The target is a ribbon-helix-helix protein of the CopG family from Rubrivivax sp.

Target sequence: MSTTTVRLPEDLKLRLDKLAATDGKSTHAFMVEALADTADRIERQQAFEAEVKRRWQRFQRSGEYHTTDDLRAYAMALARGEEIDPPKPRKMIVPAHLKGPSRP

Starting binder sequence: MSELEEIFTAAGKNLMNRIKRAKSQEKFVALTSRFVDLLINAVLIYGEEGKDIVLRIIDKAAEESPEVMGESAKQLLKEIPEEIVA

This is the structural model for those sequences.
């Protein structure tokens, strides 16, 4: 366990004291939980964005796609709440505008 | 709302709910990949109609699941349908 000192504006400290007390917690416990929740949220947002980038870049390289019938069936299964795997992808030549050098 | 939009909107919502509830990094990543896959292919197959549907799915997911889809990811996702249809 490590310690970091943070100076708080007085009005913020009073607000935190009241919120923690209402929740049946010390101000310290309340703050630690709030910081942990914030860190978890930010880390999840970063992981989501990273995977979005990775999957888009993978499409741009591979040209993987689904047929109309495969995609519709998959979407209907998902809409019903089914846990199914995506259909096997097909490949196409990736159109030049999707491979453009202006994309990172 | 069209039948196509109803199907894909529900599909996107169900995937996003599973992403929100994912308990491992591996599952979170796999489900996110499937979400992006659904969006890419909807635009590829259905063109402008697919683009409109996907943009609405993205907006709704950002509104309902801000703890997963921050503003940066939202903007990145919205570029995909623009690029495909361009």

All structures and effects on binding described here are computed predictions, not measurements.

## Variant 1: V68I+I80R

What happens to predicted binding with V68I+I80R is that it goes down. In a binder loop, Ile68 keeps valine's contact with target Phe48 and also reaches Arg44. In helix 4, Arg80 lies against target Trp56, as isoleucine does. Either crowding in the loop or a charge replacing a hydrophobic side chain could be responsible. The starting design remains the template.

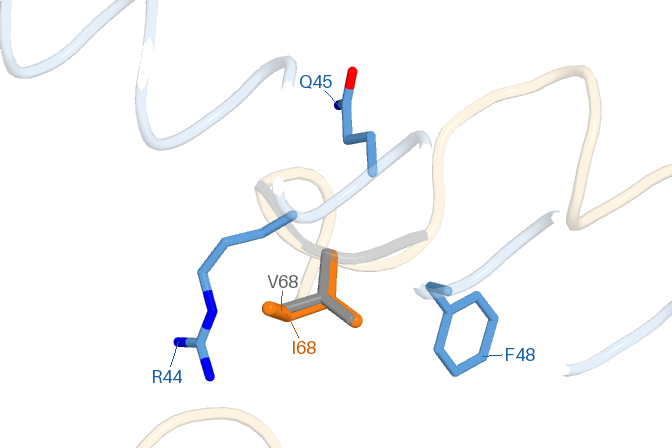
V68I near target Arg44, Gln45 and Phe48, with the old side chain gray, the new one orange and target residues blue. Dashes in these pictures mark polar contacts in a single prediction; some don't hold up in repeat predictions, and the text doesn't count them.

## Variant 2: V68S

Under V68S, modelled binding to the target is much worse, and the binder cannot be placed reliably. Serine is smaller and more polar than valine, which suggests that the loop needs a nonpolar side chain against target Phe48. Val68 stays.

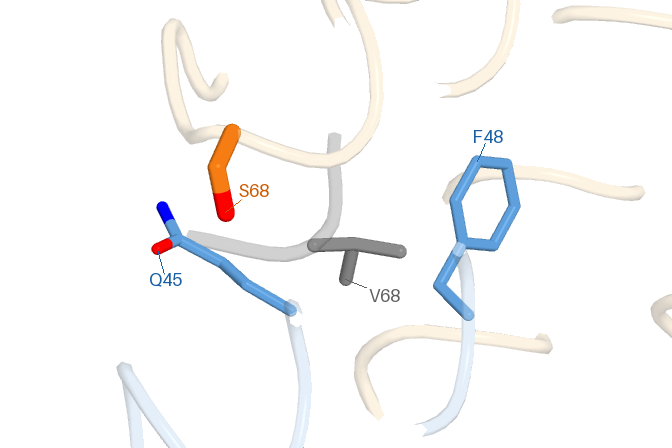
V68S laid onto the template's pose, with target Gln45 and Phe48.

## Variant 3: A10G+E67D

If the binder is edited by A10G+E67D, it is expected to bind more strongly. In helix 1, Ala10 rests on target Ala79, whereas Gly10 only grazes Leu78 and Ala79. Loop residue Asp67 keeps both glutamate's negative charge and its contact with target Arg41. Binder Asn14 gains packing against target Leu78 and trades a hydrogen bond to the Ala79 backbone for one to the Glu82 backbone. Helix 1 may settle differently, but neither substitution can be credited alone. Both enter the template.

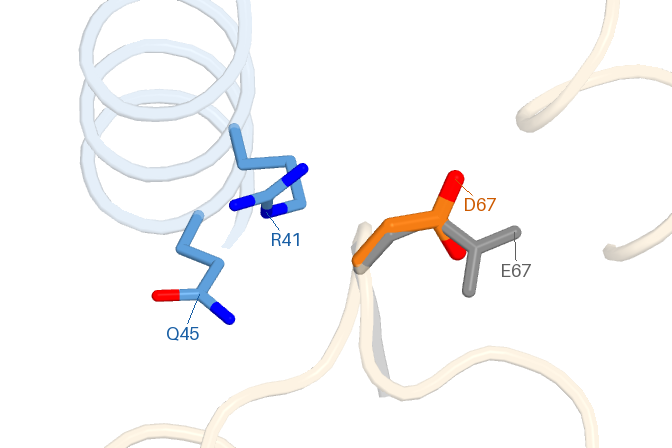
E67D with target Arg41 and Gln45.

## Variant 4: I7W+L15A

The predicted outcome of I7W+L15A is a large loss of binding, with no dependable model of the complex. In the template, these helix 1 residues cover a hydrophobic stretch of the target, Ile7 meeting Ala75 and Met76, and Leu15 meeting Leu78. Tryptophan may be too bulky, alanine may leave a gap, or both. Neither is kept.

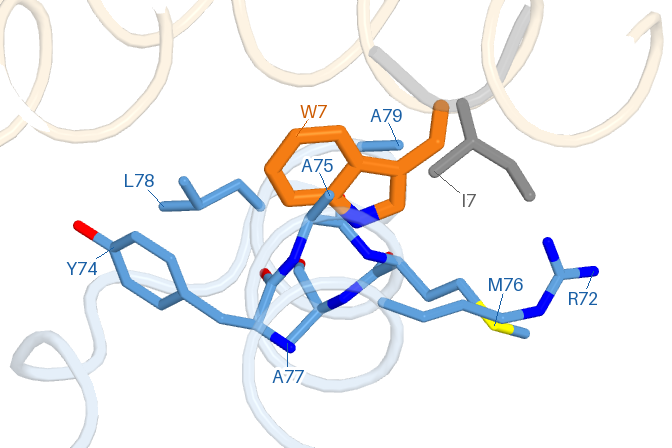
I7W laid onto the template's pose, with target Arg72 and Tyr74 through Ala79.

## Variant 5: F28Y

With F28Y, computed binding goes up. Tyr28, in helix 2, preserves phenylalanine's packing against target Arg44, Ala47 and Phe48 and adds a hydrogen bond to the Arg44 backbone. The likely benefit is a hydroxyl that finds a partner without displacing the ring. Elsewhere, a backbone hydrogen bond to target His97 passes from binder Glu83 to Ile84. Tyr28 joins the template.

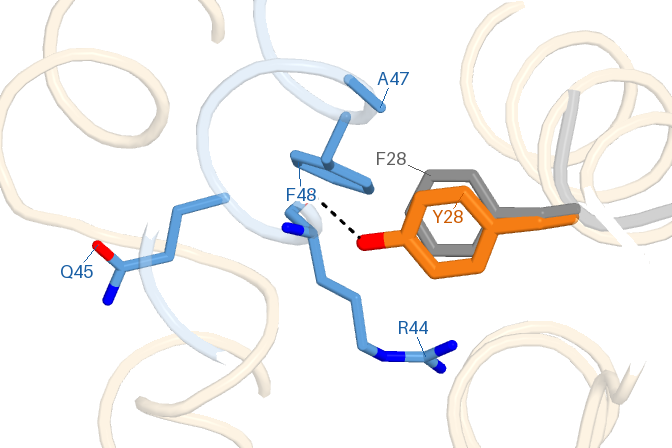
F28Y with target Arg44, Gln45, Ala47 and Phe48.

## Variant 6: K20E+Y28W

Under K20E+Y28W, predicted binding is much worse. Lys20, in helix 1, hydrogen-bonds through its backbone to target Arg44, but Glu20 scarcely reaches that residue despite its complementary charge. Trp28 retains target Ala47 and Phe48 and touches Glu51, while losing both the packing and the hydrogen bond at Arg44. Together the substitutions appear to loosen the hold on this arginine. The template is unchanged.

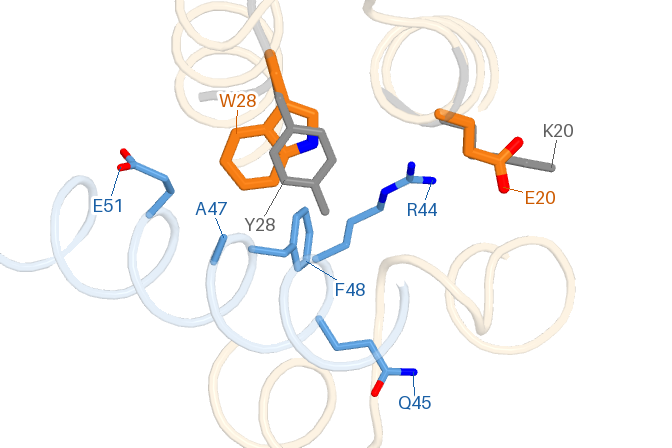
K20E+Y28W with target Arg44, Gln45, Ala47, Phe48 and Glu51.

## Variant 7: Y28H+D37H

Edited by Y28H+D37H, the binder is expected to bind far less strongly. His28 hydrogen-bonds to the backbone of target Arg44 and Phe48, but its smaller ring packs only against Ala47. Further along helix 2, His37 hydrogen-bonds to target Arg55 and His66, yet lacks aspartate's salt bridge to Arg55. Hydrogen bonds seem to be poor compensation for the lost packing, the lost charge pair, or both. Tyr28 and Asp37 stay.

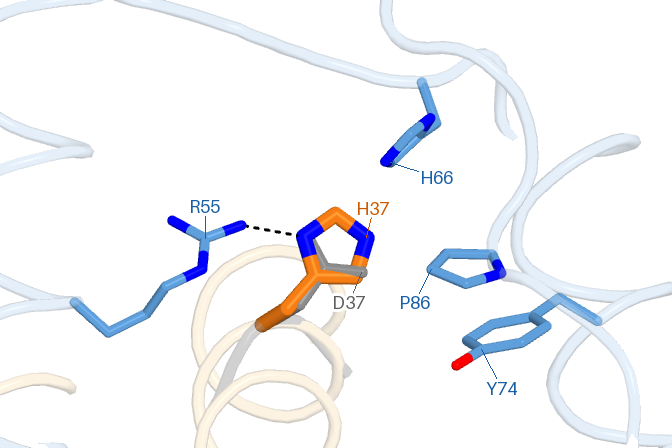
D37H with target Arg55, His66, Tyr74 and Pro86.

## Variant 8: R18S+A73R

The modelled outcome of R18S+A73R is a large loss of binding, and the binder's position becomes uncertain. In the template, Arg18 of helix 1 lies against target Glu83, and Ala73 of helix 4 fits against target Phe48 and Glu49. Serine gives up length and charge beside an acidic residue, while arginine may overfill the alanine's space. Both are discarded.

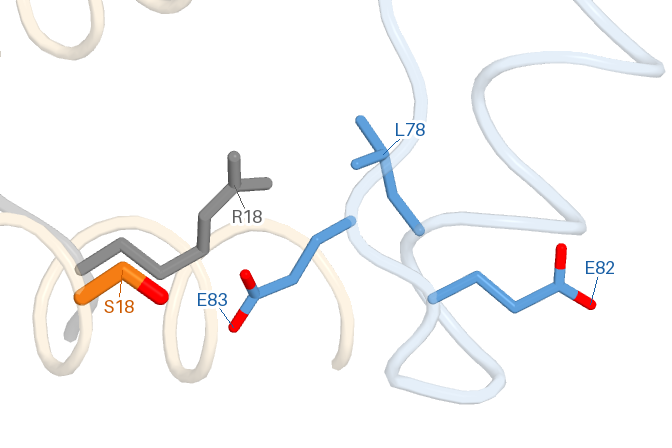
R18S laid onto the template's pose, with target Leu78, Glu82 and Glu83.

## Variant 9: T32Y+V68N

What happens with T32Y+V68N is that predicted binding drops sharply, leaving no trustworthy binding geometry. Both binder positions border target Phe48 in the template, and Thr32, in helix 2, also touches Glu51. Tyrosine may crowd this site. Asparagine makes position 68 polar, as serine did, and could account for the loss on its own. The template keeps Thr32 and Val68.

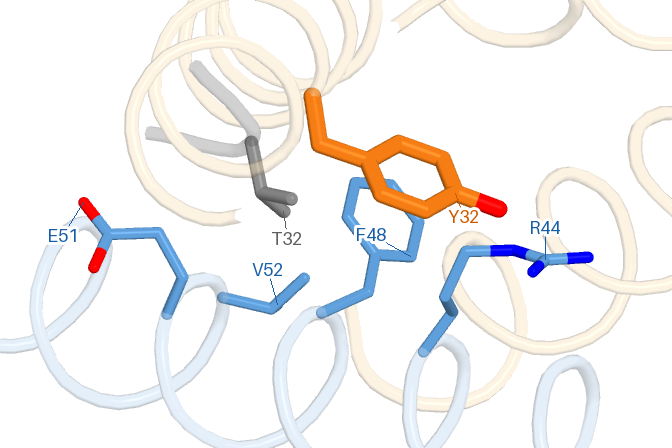
T32Y with target Arg44, Phe48, Glu51 and Val52.

## Variant 10: V29N

Under V29N, computed binding is worse. Val29, in helix 2, leans on target Glu51, whereas Asn29 makes no consistent contact. Binder Met16 also loses target Phe48, and the backbones of binder Ile19 and Lys20 lose their hydrogen bonds to Arg44. Although binder Arg34 and Val36 gain contacts, the valine appears to help seat this end of the binder, and it is retained.

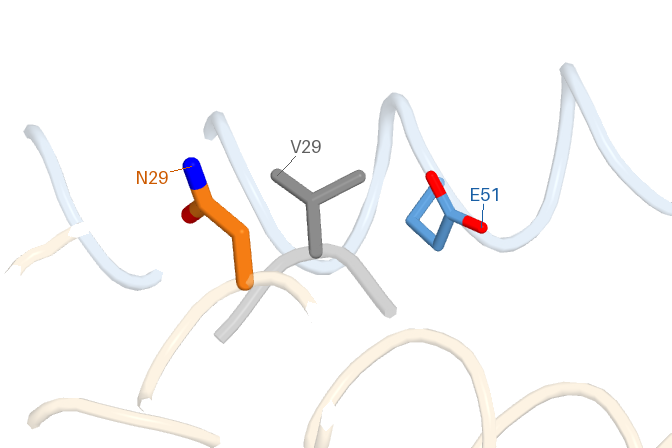
V29N with target Glu51.

## Variant 11: A11K

If the binder carries A11K, it is predicted to bind far less strongly, with no well-defined placement on the target. The methyl group of Ala11, in helix 1, nestles against target Ala75 and Leu78. A long, charged lysine probably cannot fit this close, nonpolar junction. Ala11 stays.

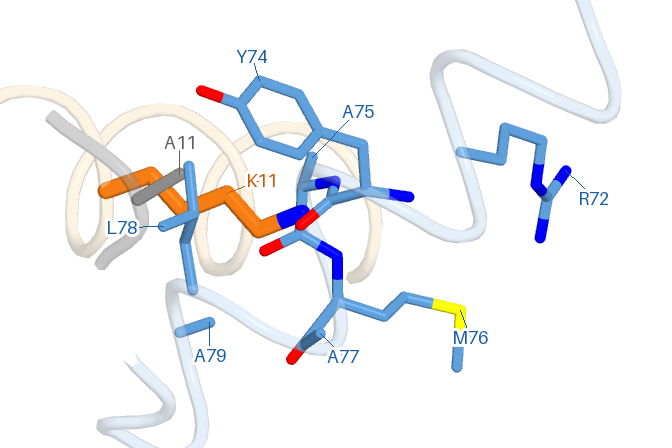
A11K laid onto the template's pose, with target Arg72 and Tyr74 through Ala79.

## Variant 12: R18H

The expected outcome of R18H is a large loss of binding. His18 still touches target Glu83, but binder Asn14 loses its hydrogen bond to the Glu82 backbone, and the contacts change too little to explain the size of the effect. Histidine is shorter than arginine and mostly neutral, so this result, like the one involving serine, is consistent with a preference for a long, positive side chain beside this acidic loop. Arg18 is retained.

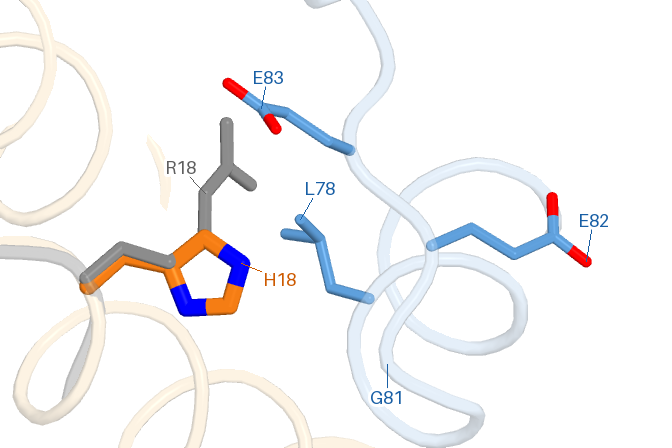
R18H with target Leu78, Gly81, Glu82 and Glu83.

## Variant 13: I40L+N41H

With I40L+N41H, modelled binding falls steeply. In helix 2, Leu40 keeps isoleucine's contacts with target Trp56 and Phe59. His41 keeps asparagine's packing against target Tyr65, His66 and Leu71, but hydrogen-bonds to the backbone of Glu64 and Tyr65 instead of His66. Binder Asp37 also loses its hydrogen bond to His66. A disturbed polar network is a plausible cause, although the altered branching at position 40 may contribute. Neither substitution is adopted.

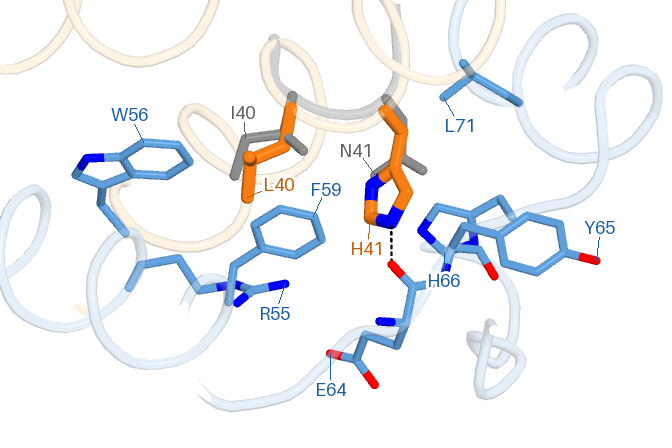
I40L+N41H with target Arg55, Trp56, Phe59, Glu64, Tyr65, His66 and Leu71.

## Variant 14: G12A+I45Q

Under G12A+I45Q, predicted binding is better. Position 12 makes no consistent target contact as either residue, though alanine may stabilize helix 1. In helix 2, Gln45 retains isoleucine's packing against target Thr68 and Leu71, reaches Thr67, and adds hydrogen bonds to Thr68 and the His66 backbone. An amide seems well suited to this polar loop, but its contribution is not isolated. Both substitutions are carried forward.

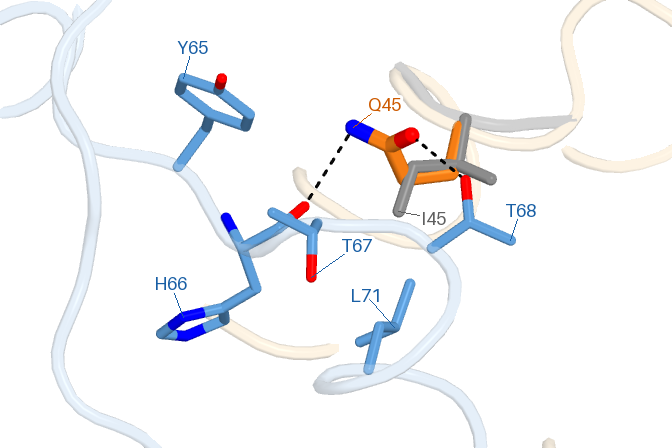
I45Q with target Tyr65, His66, Thr67, Thr68 and Leu71.

## Variant 15: N41S

Edited by N41S, the binder is expected to bind less strongly. Ser41 touches only target Leu71, giving up the packing against Tyr65 and His66 and the hydrogen bond to the His66 backbone. Farther away, binder Met16 and Tyr28 lose target Phe48, while Val36 gains it. Since histidine also misses the His66 hydrogen bond, asparagine's length and geometry probably matter more than polarity alone. Asn41 stays.

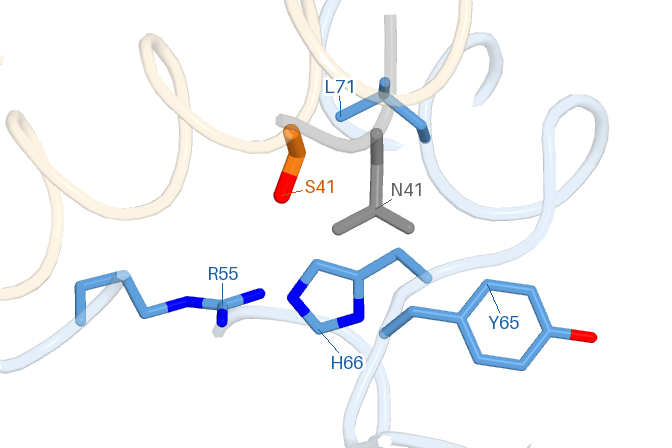
N41S with target Arg55, Tyr65, His66 and Leu71.

## Variant 16: K20R+L44E

The computed outcome of K20R+L44E is a large loss of binding. Binder Arg20 preserves lysine's charge and its backbone hydrogen bond to target Arg44. In helix 2, Glu44 abandons leucine's contact with target Phe59 and only brushes Tyr65 and Val94. Placing a carboxylate at an aromatic patch is the likelier cause, though the substitutions are not tested separately. The template is unchanged.

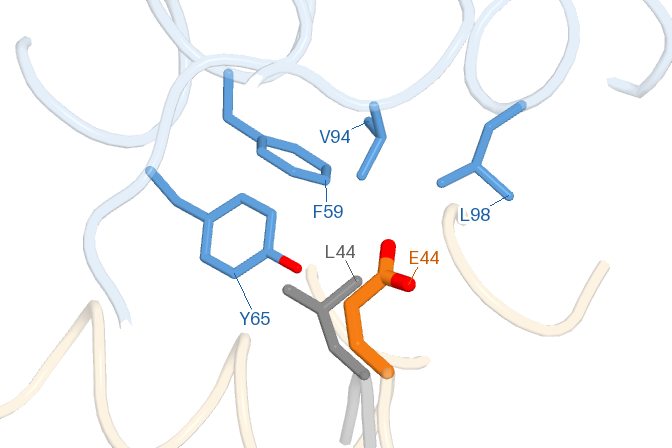
L44E with target Phe59, Tyr65, Val94 and Leu98.

## Variant 17: S72G

With S72G, predicted binding stays about the same. Ser72, in helix 4, hydrogen-bonds to target Glu49, which Gly72 hardly contacts. Binder Glu83 also loses its backbone hydrogen bond to target His97. These bonds apparently add little, perhaps because water can replace them. The template keeps Ser72.

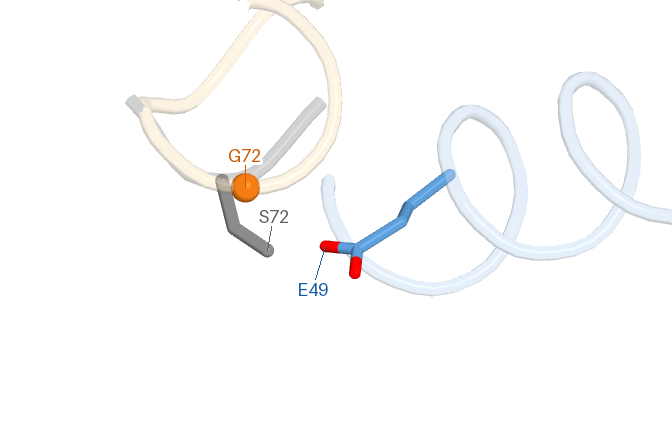
S72G with target Glu49.

## Final design and target preferences

The best design is variant 14, which carries A10G+G12A+F28Y+I45Q+E67D. It is predicted to bind far better than the starting design, and its interface is modelled with confidence.

Final binder sequence: MSELEEIFTGAAKNLMNRIKRAKSQEKYVALTSRFVDLLINAVLQYGEEGKDIVLRIIDKAAEESPDVMGESAKQLLKEIPEEIVA

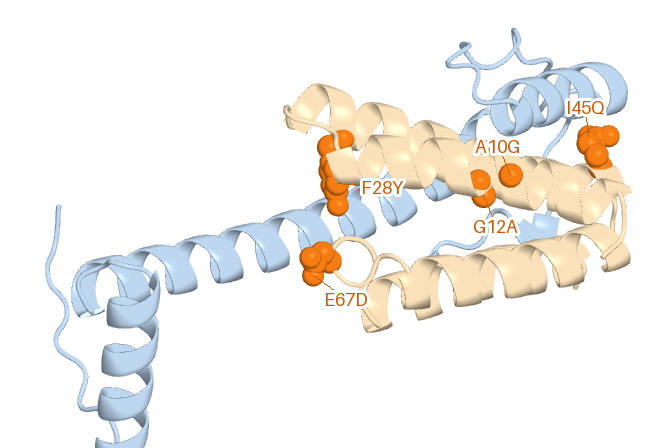
The final complex, with the target pale blue, the binder pale orange and side chains that differ from the start as orange spheres.

The predictions favor closely fitting, largely nonpolar side chains on the target's hydrophobic patches. Target Phe48 is surrounded by binder residues including Met16, Tyr28, Thr32, Phe35, Val68, Met69, Ala73 and Leu77. Tyrosine does best among the residues tried at position 28, combining ring packing with a hydrogen bond to the target Arg44 backbone, and valine is preferred at 29 and 68. Binder Ile7, Ala11 and Leu15 cover the target stretch from Ala75 to Leu78, with a small residue favored at 11. Binder Ile40, Leu44 and Ile80 cover target Trp56 and Phe59, although the evidence for these three comes only from paired substitutions.

At polar sites, the predictions favor matching both reach and charge: Arg18 beside target Glu83, Asp37 against target Arg55, and the amides of Asn41 and Gln45 along the target loop from Tyr65 to Thr68. Support is direct for Arg18 and Asn41 and rests on pairs for the other two. Binder Ser72, by contrast, appears dispensable.

The changes to avoid, on these predictions, are bulk where the surfaces already meet closely, charged or polar groups on hydrophobic patches, and polar replacements that give up an existing salt bridge or backbone hydrogen bond.